Side-chain changes in a nanobody against a bacterial acylphosphatase

The target was a bacterial acylphosphatase: MQELRAIIHGKVQRVWFRKWTCELAKELGVTGWVRNRPDGHVEALAQGEPMVLKLFAARLHEGPLLARVSRVESTIGELREHFDSFTTWRQKL

The starting binder was this nanobody: DVQLQESGGGLVQAGGSLRLSCAASGSILSLILIGWWRQAPGKEREFVARIIRGVPPLLADSVKGRFTISIDSAENTLALQMNRLKPEDTAVYYCFAMTTPKYWGQGTQVTVSS

Co-folded model of the target and the binder:
Amino acid sequence: MQELRAIIHGKVQRVWFRKWTCELAKELGVTGWVRNRPDGHVEALAQGEPMVLKLFAARLHEGPLLARVSRVESTIGELREHFDSFTTWRQKL
Amino acid sequence: DVQLQESGGGLVQAGGSLRLSCAASGSILSLILIGWWRQAPGKEREFVARIIRGVPPLLADSVKGRFTISIDSAENTLALQMNRLKPEDTAVYYCFAMTTPKYWGQGTQVTVSS
């Protein structure tokens, strides 16, 4: 069980990226979250088995149909916090 | 390219069973992830189940205990055994495979009558 953190660059907001990521998480069975950043990027955190996280990261390079992904920065490490589901992360509560 | 073809759909009474199959153009065991989505008329598509090599099968909560997903390597097919079917299981069922790109079949209709 490991944790992937990713920052997705490009035309990635207002293109259904977060919904697309939630569907991907269902298929892979990963937990975590996805959010839009104020700087225009999308940020995702995924927890799961290493092979599944590799698939997750690879798919982020493609994104949904309307997205134009220019770069994906990702790291894999140990879990900091356990998540029970995959959701769109709220800025506050 | 991977080509996928579903079969086994049809009309069944509630409480009944159906077995769906998905044939793949290449060796199904070479695919990293293969599974099923479904879509009822006027609704968003819904994840059903998938298999990843070396990982236990995953099924959606709505079908756990009723559906079983498996690979028949001799027939080179993915199977979905659907038991205790309900009217809300009525949908077009799509086979999909995920390598780097994602591939879809054409879909097979499942209709469950009350």

Residues are numbered sequentially along each chain, without an antibody numbering scheme. No experiment stands behind the structures or binding outcomes described here; all are computed predictions.

The site lay mainly on two target helices, one carrying Glu23, Leu24, Glu27 and Leu28, the other Met51, Val52, Leu55, Arg59 and Glu62. The nanobody surrounded target Glu27 with framework Trp37 and Phe47 and with Phe96, Met98 and Lys102 from its third binding loop, CDR3. Its Arg50 hydrogen-bonded to the target backbone, while Glu44 and Arg45 formed salt bridges with target Lys19 and Glu23, respectively. The starting design served as the first running best.

1. As a result of Ile52Val, in CDR2, predicted affinity fell. The isoleucine had only grazed target Leu28 and Val52, yet with one carbon fewer the mutant could not be placed confidently on the target. Such light contacts offered little explanation for the loss.

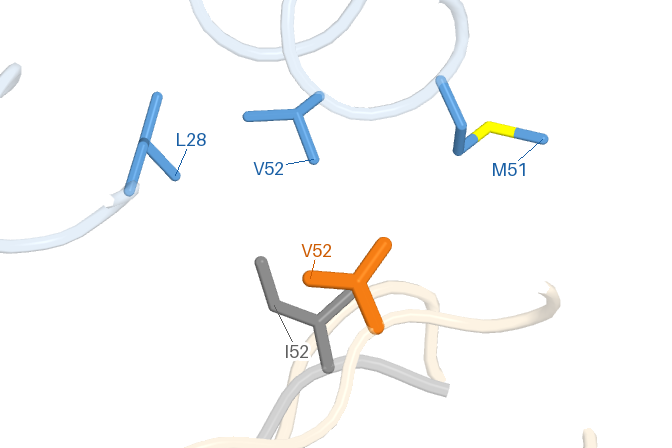
Ile52Val near target Leu28, Met51 and Val52, with the old side chain gray, the new one orange and target residues blue. These views use one predicted model apiece and draw its polar contacts as dashes; the text follows the consensus of the predictions, so the two can differ.

2. Binding after Thr100Met and Lys102Phe, both in CDR3, was predicted to be much weaker. Thr100 had hydrogen-bonded through its backbone to target Arg59, and Lys102 had formed a salt bridge with target Glu27. No reliable pose emerged. Phenylalanine cannot pair with a carboxylate as lysine does, a plausible cost, though the two changes were not separated.

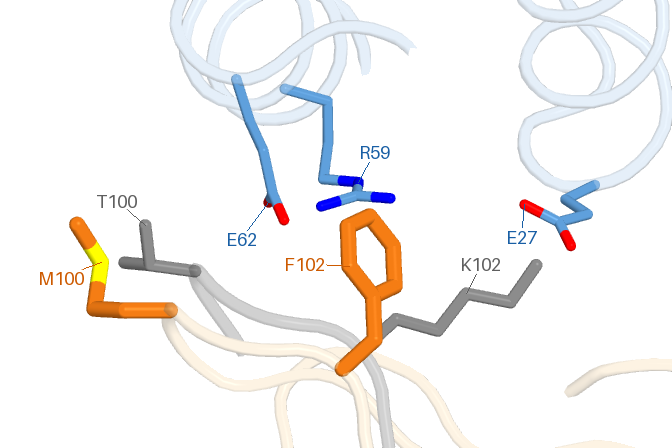
Thr100Met and Lys102Phe with target Glu27, Arg59 and Glu62, the mutant laid onto the earlier design's pose.

3. The Ile52Met and Lys102Tyr mutant looked like a worse binder than the running best in the prediction, and its placement was uncertain. Tyrosine can donate a hydrogen bond but lacks the charge that Lys102 had offered target Glu27. Replacing the branched isoleucine beside target Leu28 and Val52 may also have contributed.

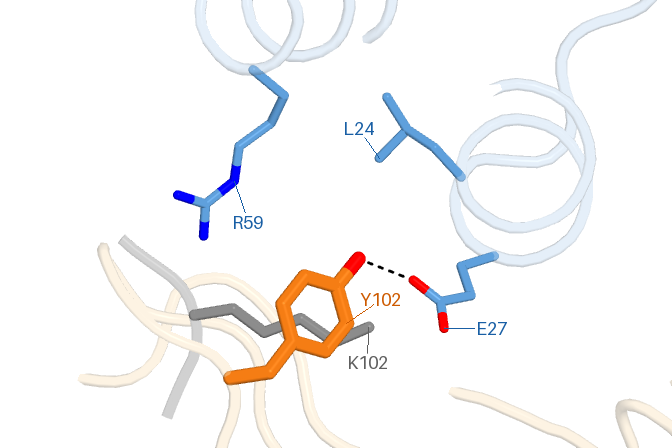
Lys102Tyr with target Leu24, Glu27 and Arg59.

4. With Arg53Leu, in CDR2, the nanobody gained predicted affinity, and this mutant became the running best. Arginine and leucine alike only brushed target Met51, so no new contact accounted for the gain. Removing a charge near a hydrophobic patch may have helped. In this model, the backbone hydrogen bond to target Arg59 came from binder Thr99.

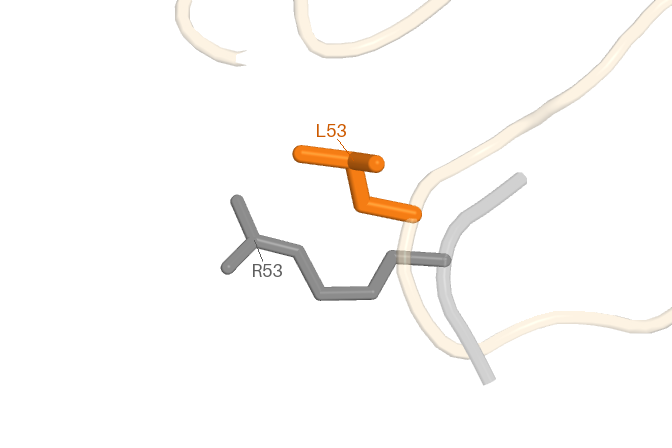
Arg53Leu, with no target residue close enough to be drawn.

5. Modelled binding after Phe96Leu and Thr100Ile was far weaker, with no dependable pose. Phe96 had packed against target Glu27, whereas Thr100 now lay only lightly against target Arg59 and Glu62. Losing the aromatic ring at the center of the interface seemed the likelier cause, but a hydrophobic isoleucine between two charges could have hurt too.

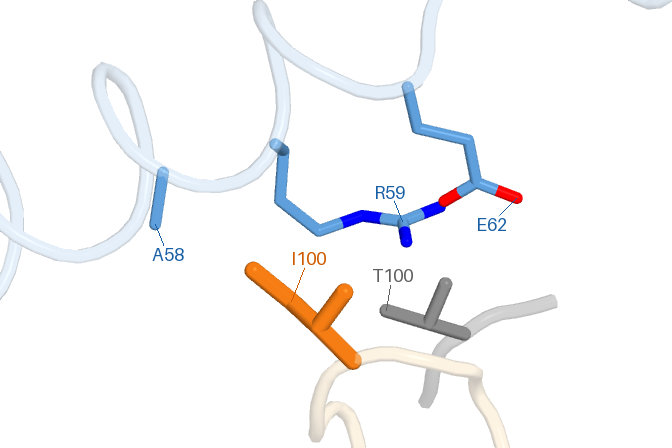
Thr100Ile with target Ala58, Arg59 and Glu62.

6. The Phe96Tyr mutant was predicted to bind less well than the running best. The ring still packed on target Glu27, and the tyrosine added a hydrogen bond to it. However, target Glu23 lost both its packing with binder Trp37 and its salt bridge with binder Arg45. Accommodating the hydroxyl apparently cost more in neighboring contacts than the new bond returned.

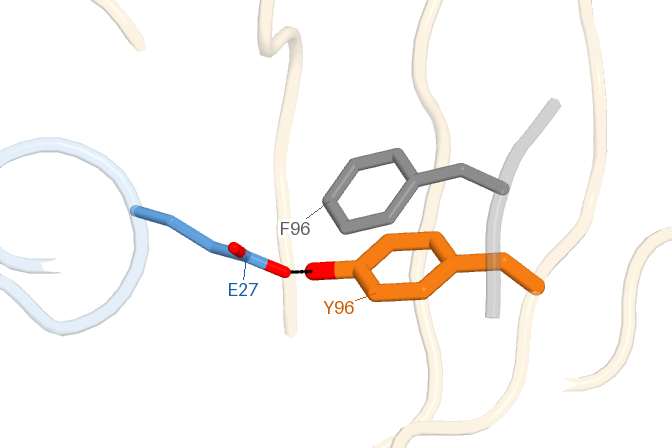
Phe96Tyr with target Glu27.

7. As a result of Pro101Gln, in CDR3, much of the predicted affinity was lost. The proline had made only glancing contact with target Glu62, and the mutant had no convincing pose. Proline restricts the backbone, so it may have helped shape the loop in this sequence; its contacts alone did not explain the drop.

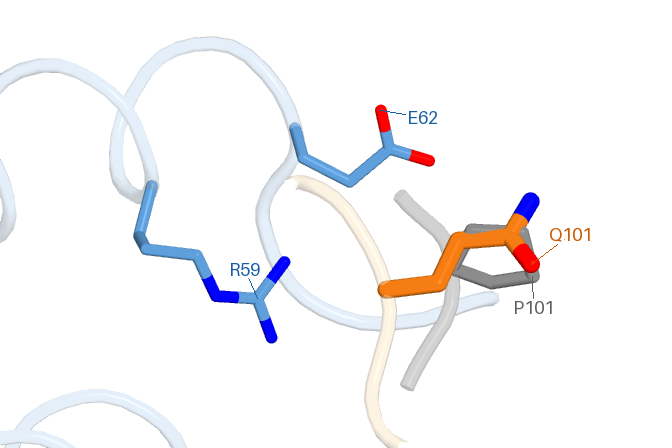
Pro101Gln with target Arg59 and Glu62.

8. Computed binding after Ile32Asp, in CDR1, and Met98Ile, in CDR3, was about the same. Asp32 packed on target Leu55 as the isoleucine had. Met98 had spanned target Leu24, Glu27 and Arg59, but the shorter Ile98 kept only Arg59. Binder Leu33 gained packing on Glu27, while binder Thr99 lost its backbone bond to Arg59. Gains and losses may have canceled, and the running best was retained.

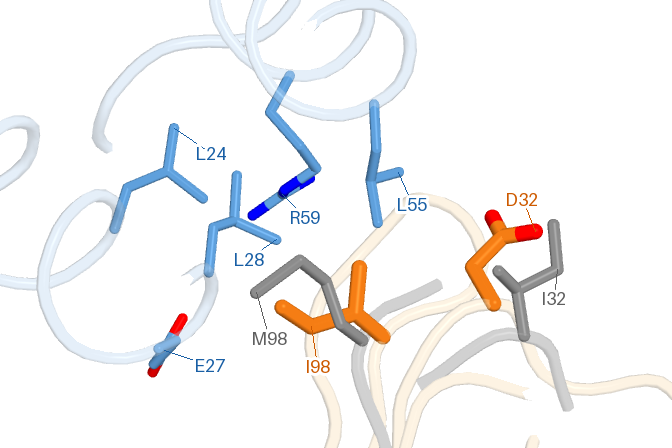
Ile32Asp and Met98Ile with target Leu24, Glu27, Leu28, Leu55 and Arg59.

9. The Met98Ile and Pro101Gln mutant looked neither better nor worse in predicted binding, and was not kept. Ile98 again packed only on target Arg59, and Gln101 skimmed Arg59 where proline had skimmed Glu62. The backbone bond to Arg59 passed from binder Thr99 to Thr100. Since Pro101Gln alone had fared so badly, Ile98 seemed to let the loop tolerate it, perhaps through this rearrangement.

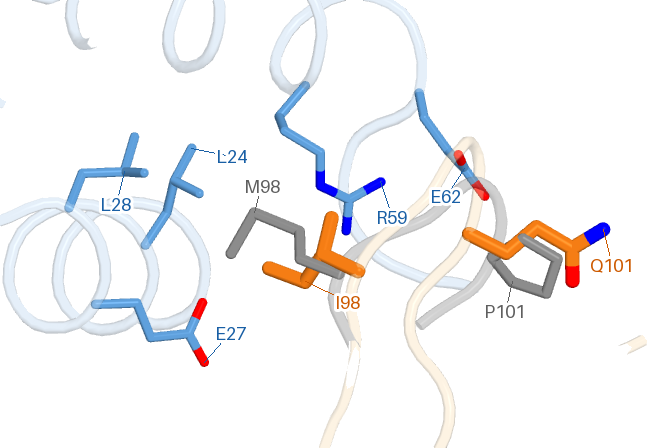
Met98Ile and Pro101Gln with target Leu24, Glu27, Leu28, Arg59 and Glu62.

10. With Ile52Ala and Thr100Asn, predicted affinity was neither gained nor lost, so the running best stood. Alanine gave up the isoleucine's faint contacts with target Leu28, Met51, Val52 and Leu55. Asn100 packed on target Glu62, which threonine had hardly reached. Either that compensated or position 52 mattered little here, and the earlier loss with valine could not simply be put down to size.

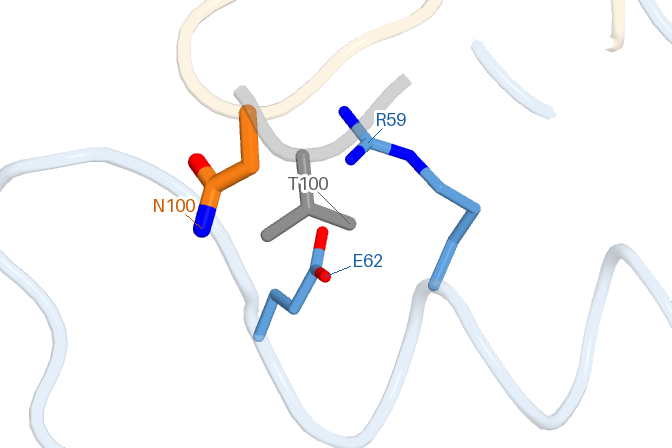
Thr100Asn with target Arg59 and Glu62.

11. Binding after Leu33Phe, in CDR1, and Leu58Asp, in CDR2, was expected to be far weaker, and the pose was unresolved. Both leucines had sat lightly against target Glu27 and Leu28, with Leu58 also near Lys26 and Gly29. A larger ring could have crowded the helix, and an aspartate could have been repelled by Glu27, but neither was tested alone.

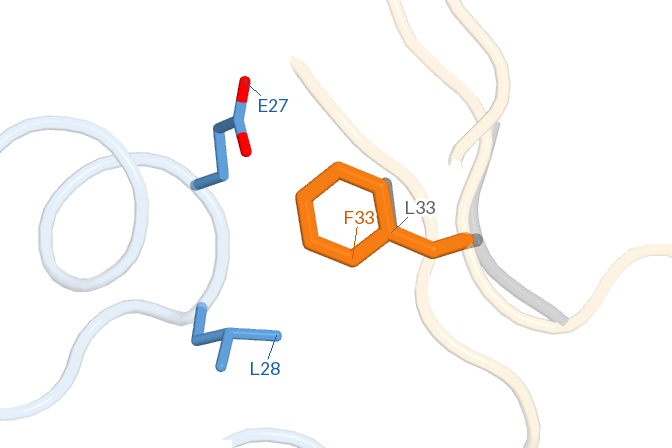
Leu33Phe with target Glu27 and Leu28, the mutant laid onto the earlier design's pose.

12. The Gly54Leu and Thr99Ile mutant came out as a poorer predicted binder than the running best. Position 54, in CDR2, made no persistent target contact with either residue. Ile99 lost the backbone hydrogen bond to target Arg59 and kept only a marginal contact. Because that bond had not involved the side chain, a shift in the loop was a reasonable inference, although replacing a flexible glycine may have had its own cost.

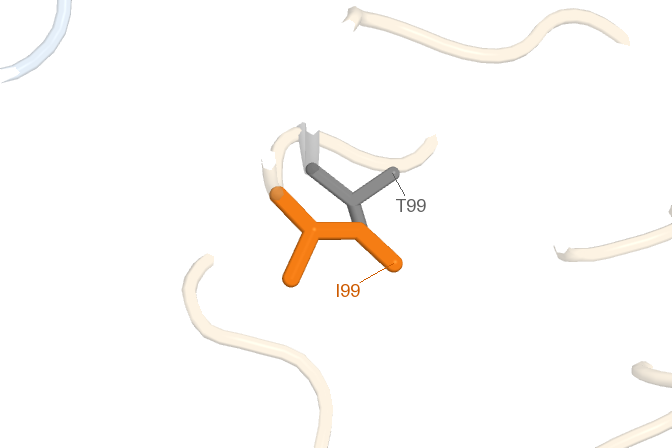
Thr99Ile, with no target residue close enough to be drawn.

13. As a result of Arg50Lys, in CDR2, predicted affinity dropped sharply, and no trustworthy pose remained. Arginine had hydrogen-bonded to the backbone of target Glu27 and Leu28, where the helix ends. Lysine preserved the charge, which suggested that the reach and multiple donors of the guanidinium group were what this spot required.

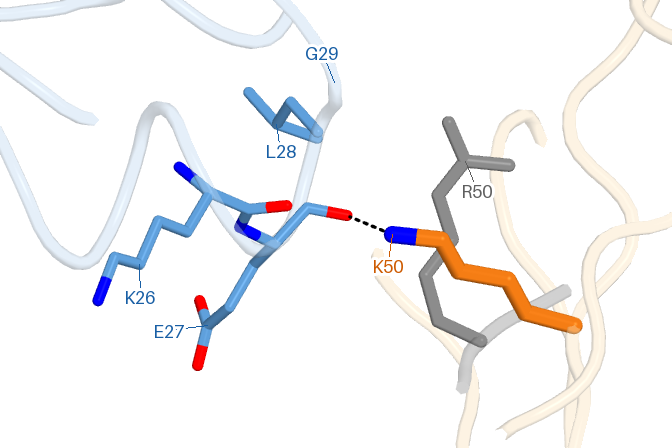
Arg50Lys with target Lys26, Glu27, Leu28 and Gly29.

14. Modelled binding after Phe96Tyr and Pro101Trp was weaker. Tyr96 again packed on target Glu27 and hydrogen-bonded to it, and again the contacts of binder Trp37 and Arg45 with target Glu23 disappeared. Trp37 also lost its bond to Glu27, and Trp101 held no contact where proline had brushed Glu62. Binder Leu33 and Met98 gained packing on target Leu55, but Lys102 came near the like charge of target Arg59, probably a further penalty.

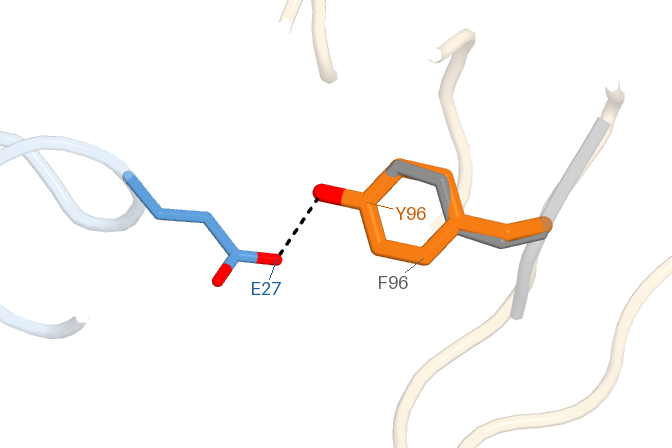
Phe96Tyr with target Glu27, the old binder laid onto the new pose.

15. The Val55Ser and Phe96Val mutant looked like a far worse binder than the running best, and the prediction settled on no clear pose. Val55, in CDR2, had packed on target Met51, and Phe96 on target Glu27. Both replacements were smaller and serine was also polar, so the pair probably stripped nonpolar packing from both helices at once.

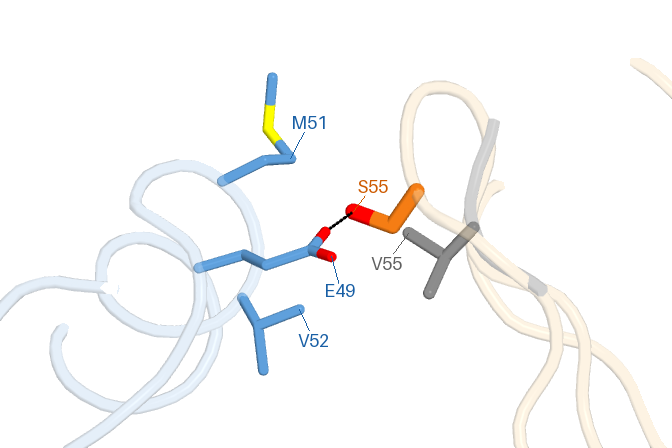
Val55Ser with target Glu49, Met51 and Val52.

16. With Phe96His and Thr99His, predicted affinity fell a long way. His96 hydrogen-bonded to target Glu27 in place of the phenylalanine's packing, and His99 lost the backbone bond to target Arg59. Binder Leu33 gained packing on Glu27, but binder Lys102 lost its salt bridge there. As with tyrosine, a new polar contact from position 96 coincided with the loss of an established ion pair.

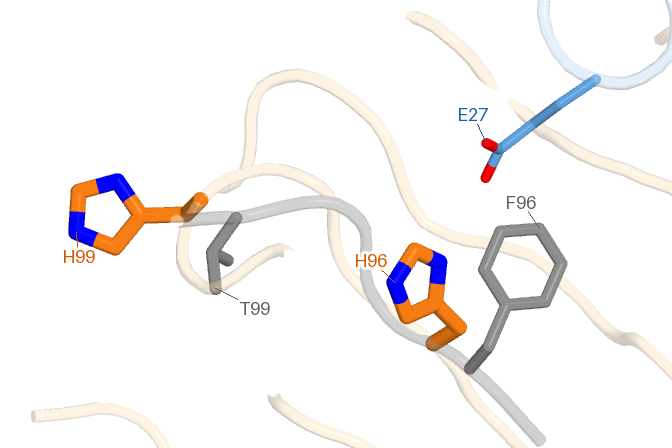
Phe96His and Thr99His with target Glu27.

17. Binding after Ile32Asp and Leu53Pro was predicted to be stronger, and this mutant became the running best. Asp32 kept the packing on target Leu55 and added a salt bridge with target Arg59. Pro53, like leucine, only grazed target Met51, and binder Leu33 gained packing on target Glu27. The salt bridge was an attractive explanation, but Asp32 had not formed it alongside Ile98, so the credit belonged to the pair.

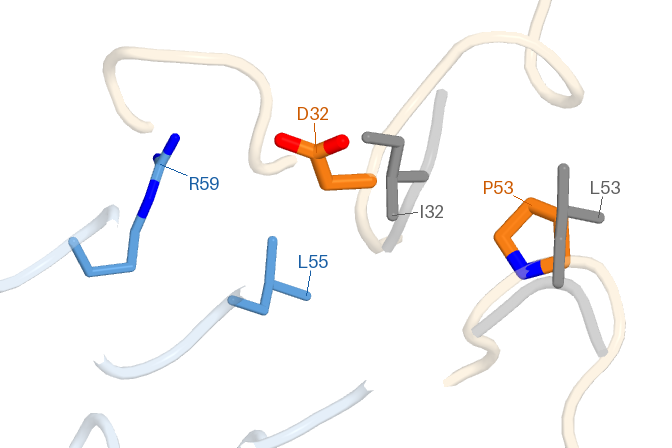
Ile32Asp and Leu53Pro with target Leu55 and Arg59.

18. The Val55Ile mutant looked about equal to the running best in predicted binding, and was not adopted. Isoleucine packed on target Met51 as valine had, while the salt bridge between binder Asp32 and target Arg59 disappeared. The position seemed to accept either branched hydrophobe, and the unchanged outcome cautioned against resting too much on that one bridge.

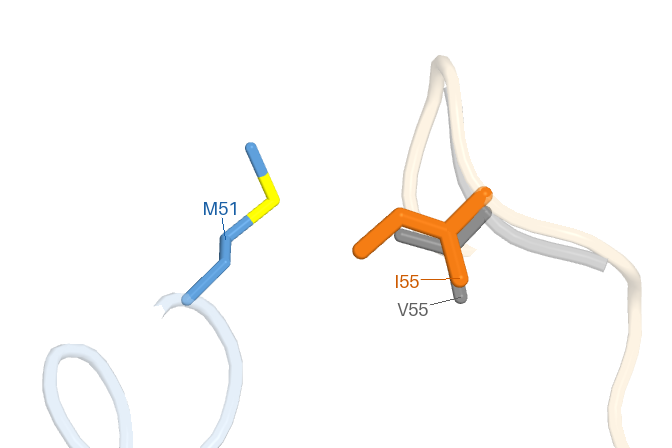
Val55Ile with target Met51.

The best design overall was the mutant from paragraph 17, carrying Ile32Asp and Arg53Pro relative to the start, the latter by way of leucine. It was predicted to bind far better than the starting nanobody, with moderate confidence in the modelled interface.

Its sequence was: DVQLQESGGGLVQAGGSLRLSCAASGSILSLDLIGWWRQAPGKEREFVARIIPGVPPLLADSVKGRFTISIDSAENTLALQMNRLKPEDTAVYYCFAMTTPKYWGQGTQVTVSS

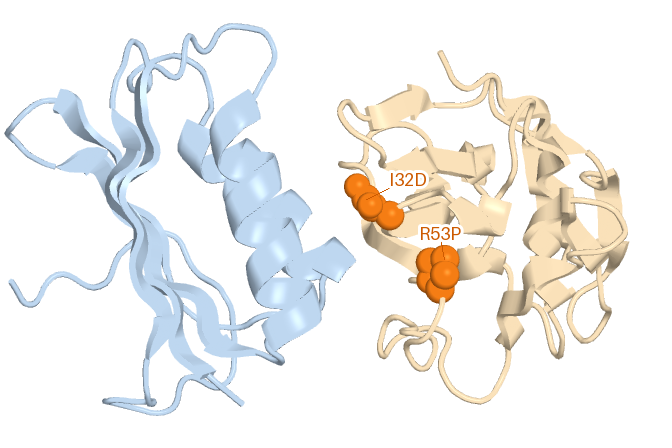
The whole final complex, with the target pale blue, the binder pale orange and the side chains that differ from the start as orange spheres.

Above all, the predictions favored preserving the cluster around target Glu27: Trp37 for packing and a hydrogen bond, Phe47 and Phe96 as aromatic walls, and Lys102 as the counter-charge. Next to it, they favored arginine at binder position 50 for the backbone of Glu27 and Leu28, and the best design kept Arg45 paired with target Glu23.

On the other helix, the favored arrangement placed a branched hydrophobe at binder position 55 against target Met51 and an uncharged leucine or proline at 53. Target Arg59 was met by Asp32, introduced together with Pro53, and by hydrogen bonds from Thr99 and Thr100. Met98 bridged the two helices, although isoleucine was tolerated there in two combinations.

The predictions argued against lysine at 50, valine at 52 and an unaccompanied Pro101Gln. Every mutant that replaced Phe96 or Lys102 also fared worse, though only Phe96Tyr was tested alone. An extra hydrogen bond to target Glu27 was best avoided when it came at the expense of the packing and salt bridges already in place.